User: What chemical problem does this site pose for a nanobody?

Advisor: The target, a Bradyrhizobium Phage-Barnase-EndoU-ColicinE5/D-RelE like nuclease 3 domain-containing protein, presents mostly loops, where greasy side chains sit among acids, lysines and exposed backbone. A binder has to cover the greasy parts without stranding polar groups. All structures and outcomes here are computed, not measured.

User: Residues are numbered sequentially along each chain, without an antibody scheme.

The target is: MKQEVKRDDRGNKPRREKRKELSLGPLPVAKINAAFEMELAAGDVVFSAGAQVHAERRHPKEFLLCLPYLSGIVTDPLYIGDDHKNPGIELISRVVAADSMVLVAINLDRDEQGRYHVLSFYPVKAEKIESRRQKGFLKVAPNV

The starting nanobody is: EVQLVESGGGLVQAGGSLRLSCVASGIIKLSARYAWYRQPPGNERDWVATIYGENTDYADSVKGRFTVSRDNAKNTLYLQMNSLEPEDTATYYCWDFGRRIWGQGTLVTVSS

In silico complex, binder last:
């Protein structure tokens, strides 16, 4: 993925090309529905330009390292969890390049084209994963 | 038609207590997961607490003061709110995670 960087507020960096919406592949609805007793419809996951700006601002190093791997996290997560902050679903997997577990938050309210939107992504500590697993709020993605 | 109806809100002085209820109608059995959210006047909706079976989790701002519980026989969720502060003023909503249904909300006003 290539971006042309435009002048930013911090000065001398080359300006990036305007961001484009990314298609990340199908949401694994069969796994999510099995894990959380839901009836989500099939749909592709997209990552809007605005959501990308938000994610990069929050976690700039992790954004650059993890962005190429988001499709894998979204379509084949290791863990699926309850997103307390936004009533939705979290998809989690390891990103070796970042030496970190990475969480991708998904808005379950589909757009007019039936697609699911990424809200954000960021690293998450193993202790938090284990704590939420023990409480039943995060589950290993089932094989279905 | 499945509906969630919150009740128990009202005006209370700081330091006081209220118990909110959320009654689920039009269903035989409660979902496994429910949450409470609140929306302060002019602000975004914030997560308060979640219950799944016997497991609970709370926002840091309410830990030790609020307790979420459920009564499956009555199809009712509860939020016990103790040691209320003016910052707890909000409309409180219950959320059925599995069915993805919000209640209508109940207003809590905490006066100083």
């Amino acid at each position: 993925m290539k971006q042309e960087v435009k002048r930013d507020d911090r000065g001398n960096k080359p300006r990036r090309e305007k961001r484009k919406e990314l298609s990340l592949g199908p949401l694994p609805v069969a796994k999510i529905n099995a894990a959380f007793e839901m009836e989500l419809a099939a749909g592709d996951v997209v990552f809007s330009a605005g959501a990308q700006v938000h994610a990069e601002r929050r976690h700039p190093k992790e954004f650059l390292l993890c962005l190429p791997y988001l499709s894998g996290i979204v379509t084949d997560p290791l863990y699926i969890g309850d997103d307390h902050k936004n009533p939705g679903i979290e998809l989690i997997s390891r990103v070796v390049a970042a030496d970190s577990m990475v969480l991708v938050a998904i808005n379950l309210d589909r757009d007019e084209q039936g697609r699911y939107h990424v809200l954000s992504f960021y690293p998450v500590k193993a202790e938090k994963i284990e704590s939420r697993r023990q409480k039943g709020f995060l589950k290993v993605a089932p094989n279905v | 038609e499945v509906q969630l109806v919150e009740s128990g809100g009202g005006l209370v002085q700081a330091g006081g207590s209220l118990r909110l209820s959320c009654v689920a109608s039009g269903i035989i059995k409660l979902s496994a997961r429910y949450a409470w959210y609140r929306q302060p006047p002019g602000n975004e909706r914030d997560w308060v607490a979640t219950i799944y079976g016997e497991n609970t989790d709370y926002a840091d701002s309410v830990k030790g003061r609020f307790t979420v519980s459920r009564d499956n026989a009555k199809n009712t969720l509860y939020l016990q709110m103790n040691s209320l502060e003016p910052e707890d003023t909000a409309t409180y909503y219950c959320w059925d995670f599995g069915r993805r249904i919000w209640g209508q909300g109940t207003l809590v006003t905490v006066s100083s």

The binder's R33, in CDR1, lies against target F36 and F137 and hydrogen-bonds to the G136 backbone. Does R33->S hold the target more tightly?

Advisor: Seemingly yes, with a large predicted gain. S33 hydrogen-bonds to target D82, and a compact hydroxyl may suit this spot better than a long cation. This becomes the incumbent.

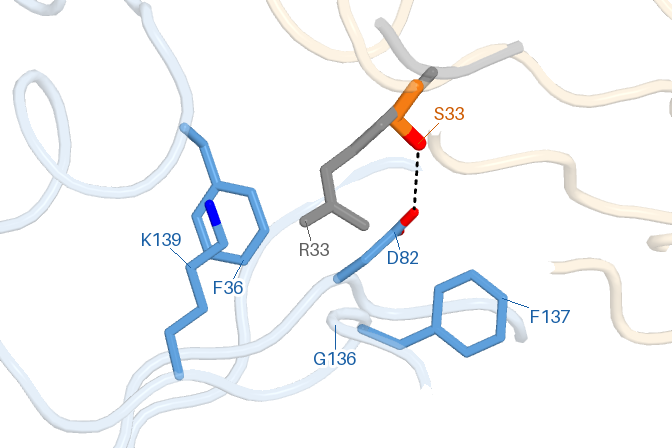
R33->S near target F36, D82 and F137, with the old side chain gray, the new one orange and target residues blue. The close-ups each come from a single predicted structure, whose polar contacts are dashed; the text follows the consensus of the predictions, so the two can differ.

User: In CDR2, T50 touches target H84 and F137, N55 bonds to the K135 backbone, and D57 touches F137. Is T50->F, N55->W, D57->M a gain-of-binding variant?

Advisor: No, it is predicted to lose binding badly. No reliable pose emerges. Three larger hydrophobic residues may crowd the surface, but none can be singled out.

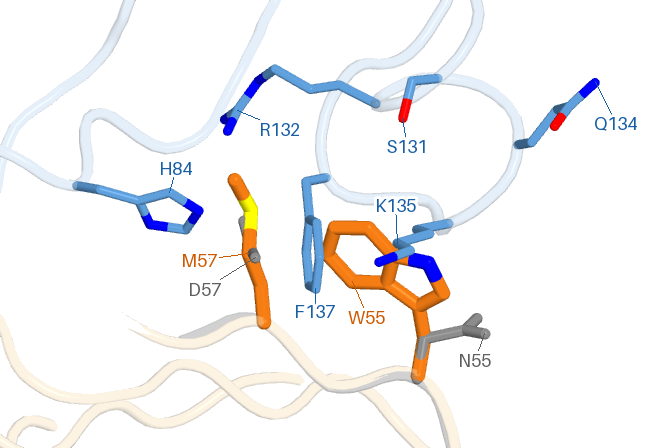
N55->W and D57->M, overlaid on the earlier pose, near target H84, K135 and F137.

User: Before I order N55->H alone, which changes that same K135 contact, does it hurt binding?

Advisor: Yes, predicted binding suffers greatly. The model cannot place the binder with confidence, perhaps because a rigid ring fits poorly against the target backbone.

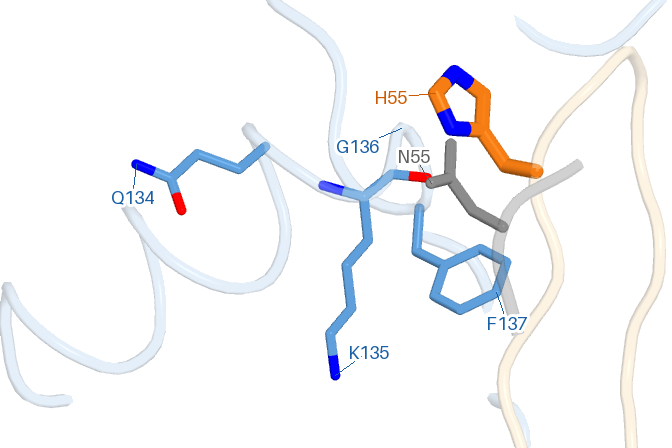
N55->H beside target K135, G136 and F137.

User: K29, S31 and Y34 in CDR1 make no steady target contact. Is K29->S, S31->R, Y34->T stronger or weaker than the incumbent?

Advisor: Stronger, by prediction. S29 hydrogen-bonds to target E37 and the F36 backbone. R31 rests on both residues, and its backbone bonds to K139. T34 stays out of contact, while binder D57 gains a bond to H84. Engaging the target's E37 edge probably helps, though the credit is shared. All three mutations carry forward.

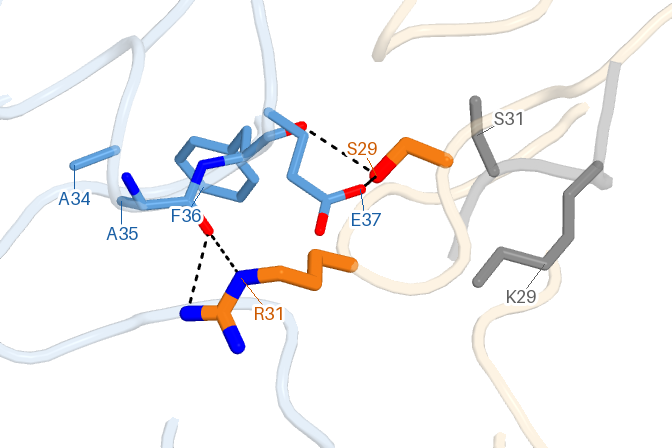
S31->R and K29->S near target F36 and E37, with the old binder overlaid on the new pose.

User: If we make S29->F and R31->K, at those F36 and E37 contacts, do we lose affinity?

Advisor: Yes, predicted affinity falls sharply. F29 makes no lasting contact and K31 touches only E37. Keeping the positive charge seems insufficient once the hydrogen bonds are gone.

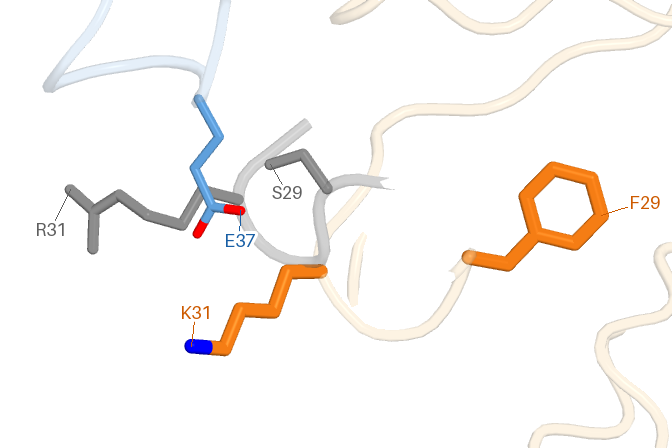
R31->K and S29->F near target E37, with the old binder overlaid on the new pose.

User: In CDR3, F97 sits on target F36, M38, D82 and I89, while R100 touches M38, L40 and L108 and salt-bridges D109. N55 still bonds to K135. Does N55->L, F97->Y, R100->S grip more tightly?

Advisor: Seemingly not; its modelled grip loosens. The pose shifts, with Y97 bonding to the backbone of target D83, H84 and N86, L55 touching F137, and S100 keeping only L108. The new bonds apparently do not repay losing the salt bridge and S29's bonds.

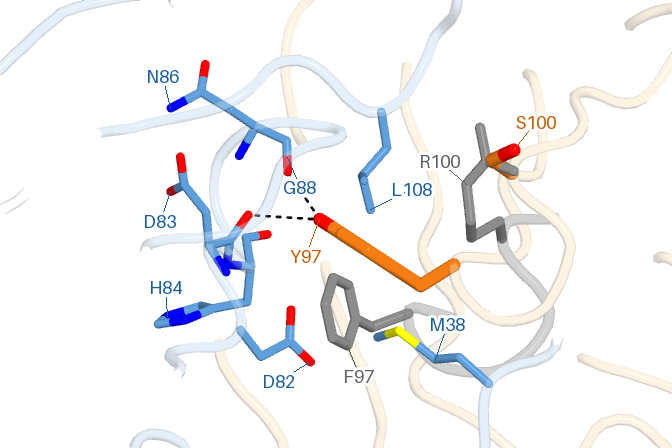
F97->Y and R100->S near target M38, H84, N86 and L108.

User: R31 lies on target F36 and E37, S33 bonds to D82, and N55 to K135. Does R31->S, S33->Y, N55->G count as gaining binding?

Advisor: No, the prediction is a heavy loss, with no dependable pose. Three polar contacts change together, so the cause is unresolved.

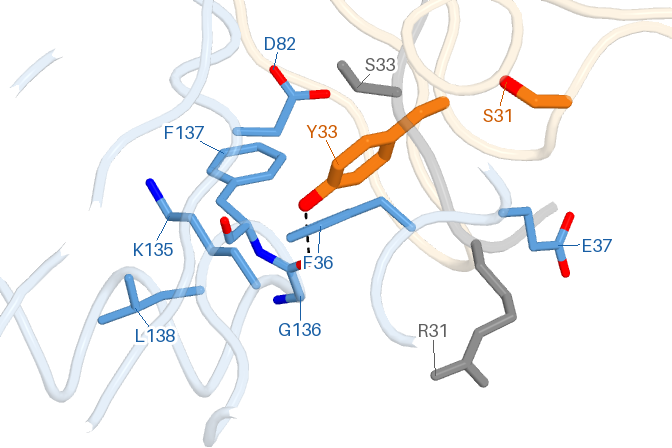
S33->Y and R31->S near target F36, E37, D82 and F137.

User: Y52 in CDR2 covers target G136 and F137 and hydrogen-bonds to K139. Would ordering Y52->R hurt binding?

Advisor: Yes, severely, according to the model. R52 salt-bridges target D82 and bonds to the G136 and F137 backbone, yet the K139 bond disappears and binder F97 leaves F36. New polar contacts may not offset losing the ring and putting a cation near K139.

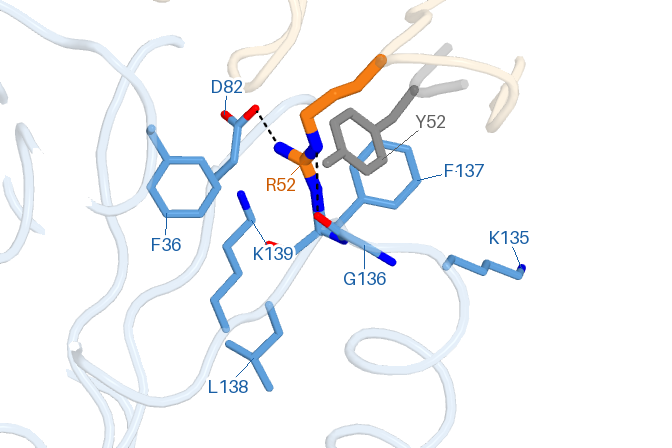
Y52->R among target D82, G136, F137 and K139.

User: In CDR3, G98 only grazes target F36, E37 and M38, and R99 grazes E37. Is G98->R, R99->L the stronger or weaker binder?

Advisor: Weaker, as computed. R98 touches target M38 and bonds to the E37 backbone, while L99 makes no steady contact. Binder S29 and R31 lose F36, and R100 loses its bond to L108, suggesting that the new contact unsettles existing ones.

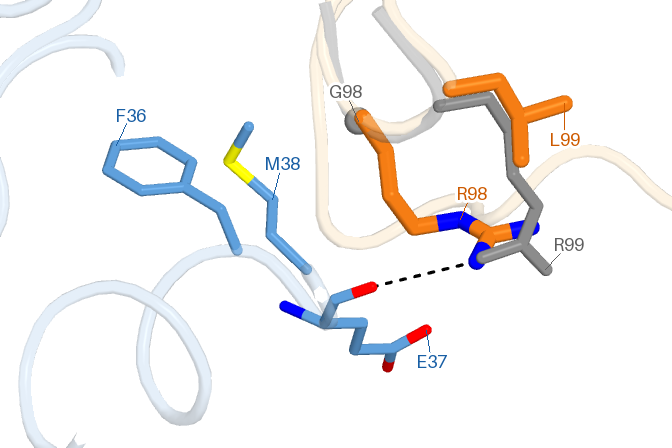
G98->R and R99->L near target F36, E37 and M38.

User: Do R31->S and S33->K, replacing the residues on target E37 and D82, cost affinity?

Advisor: Yes, expected affinity drops steeply, and no convincing pose forms. Lysine could in principle pair with D82, but any such benefit fails to rescue this combination.

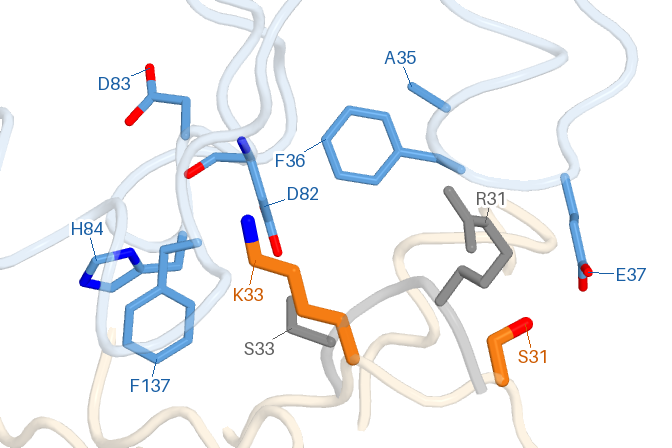
S33->K and R31->S, overlaid on the earlier pose, near target E37 and D82.

User: L30 brushes target E37, R31 lies on F36 and E37, and Y52 bonds to K139. Does L30->P, R31->I, Y52->F hold on better?

Advisor: Seemingly not; the predicted grip is far looser. The placement becomes uncertain. Proline could distort CDR1, and the other mutations remove polar groups, so any might contribute.

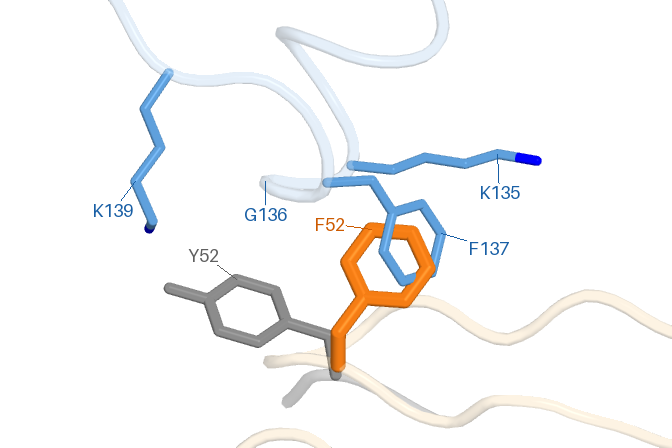
Y52->F, overlaid on the earlier pose, near target F137 and K139.

User: A32 in CDR1 rests against target F36. Is A32->K a gain-of-binding mutation?

Advisor: No, it brings a large predicted loss. No trustworthy pose remains, probably because a long, charged chain cannot fit where a methyl meets the ring.

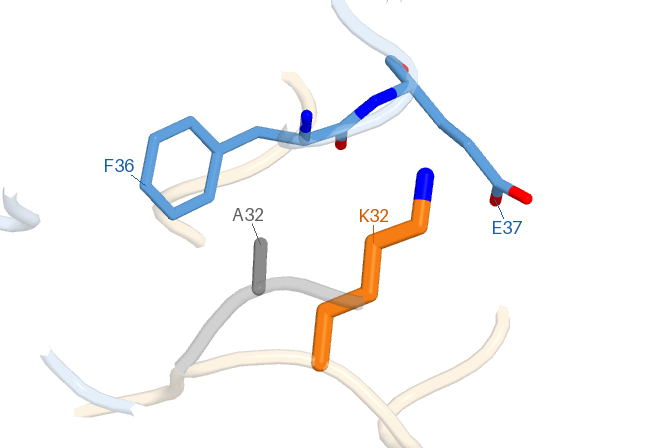
A32->K, overlaid on the earlier pose, near target F36 and E37.

User: S33 bonds to target D82, and R100 spans M38, L40, L108 and D109. Before I order S33->T with R100->G, does it hurt?

Advisor: Yes, modelled binding suffers greatly, with no settled pose. Threonine keeps a hydroxyl, whereas glycine gives up both packing and the salt bridge. That makes R100->G the likelier cause, though it is not isolated.

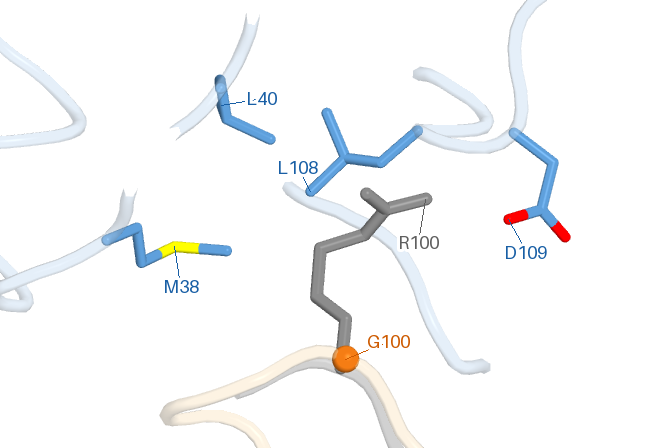
R100->G, overlaid on the earlier pose, near target M38, L108 and D109.

User: N55 touches target K135 and bonds to its backbone, and R99 skims E37. Is N55->T, R99->K stronger or weaker?

Advisor: Stronger, the model predicts. T55 keeps the K135 bond and adds contact with target F137, while K99 merely skims E39. Binder S29 and R31 lose F36, and Y37 loses P87. Threonine's compact mix of hydroxyl and methyl plausibly helps, but the mutations come as a pair. This is the new incumbent.

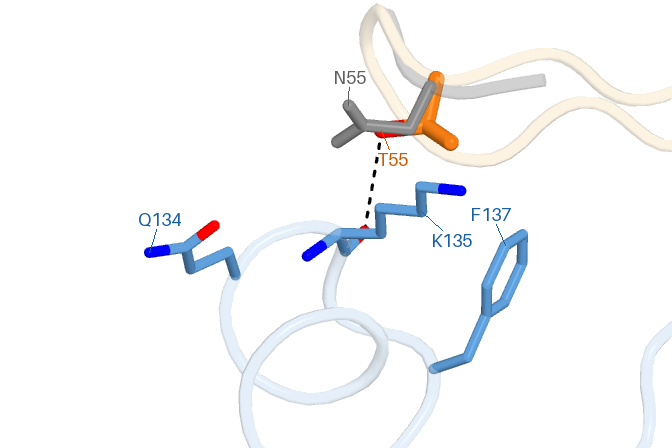
N55->T beside target Q134, K135 and F137.

User: S33 bonds to target D82, F97 covers F36, M38 and D82, and R100 salt-bridges D109. With S33->A, F97->D and R100->K, do we lose affinity?

Advisor: Yes, predicted affinity plunges and the pose is unresolved. Losing a hydroxyl and placing an acid near D82 are both plausible causes.

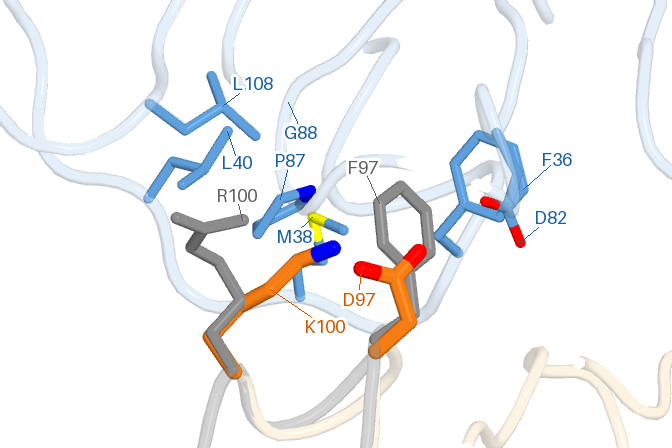
F97->D and R100->K, overlaid on the earlier pose, near target F36, M38, D82 and L108.

User: F97 and G98 meet target F36 and M38, and R100 reaches L108 and D109. Does F97->H, G98->I, R100->V hold more tightly?

Advisor: Seemingly not; the computed grip weakens greatly. No credible pose appears. A more polar ring, a stiffer loop and a missing salt bridge could each matter.

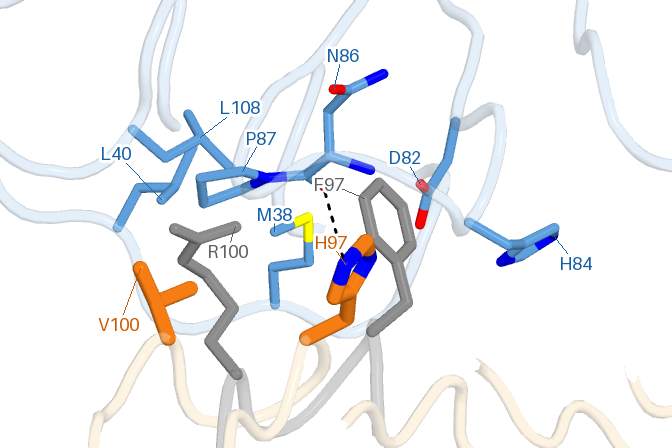
F97->H and R100->V near target M38, D82 and L108.

User: Which design is best overall?

Advisor: The round 14 incumbent, predicted to bind far better than the start, with a confidently modelled interface. It carries K29->S, S31->R, R33->S, Y34->T, N55->T and R99->K.

Its sequence is: EVQLVESGGGLVQAGGSLRLSCVASGIISLRASTAWYRQPPGNERDWVATIYGETTDYADSVKGRFTVSRDNAKNTLYLQMNSLEPEDTATYYCWDFGKRIWGQGTLVTVSS

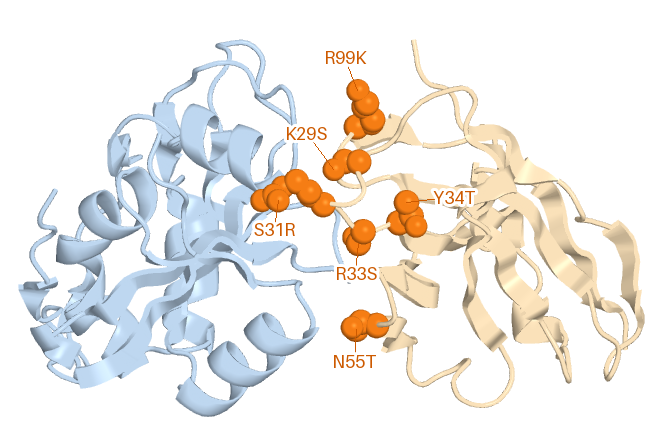
The final complex, with the target pale blue, the binder pale orange and side chains that differ from the start as orange spheres.

User: What does this target want from a binder?

Advisor: In CDR1, the predictions favor serine at 33 for target D82 and a small residue at 32. They also favor S29 and R31, introduced alongside T34, against target E37.

In CDR2, they favor tyrosine at 52 for target F137 and K139, and a compact polar residue at 55 for the K135 backbone. Binder T50 and D57 hydrogen-bond to target H84.

In CDR3, they favor keeping F97 on target F36 and M38, and R100 on L108 and D109, though neither is changed alone. Binder W95 and W102 cover target P87, while framework Y37 and W47 bond to the same loop.

The clearest things to avoid are lysine at 32, arginine at 33 or 52, and histidine at 55. Added contacts do not guarantee better predicted binding, especially when they displace existing ones.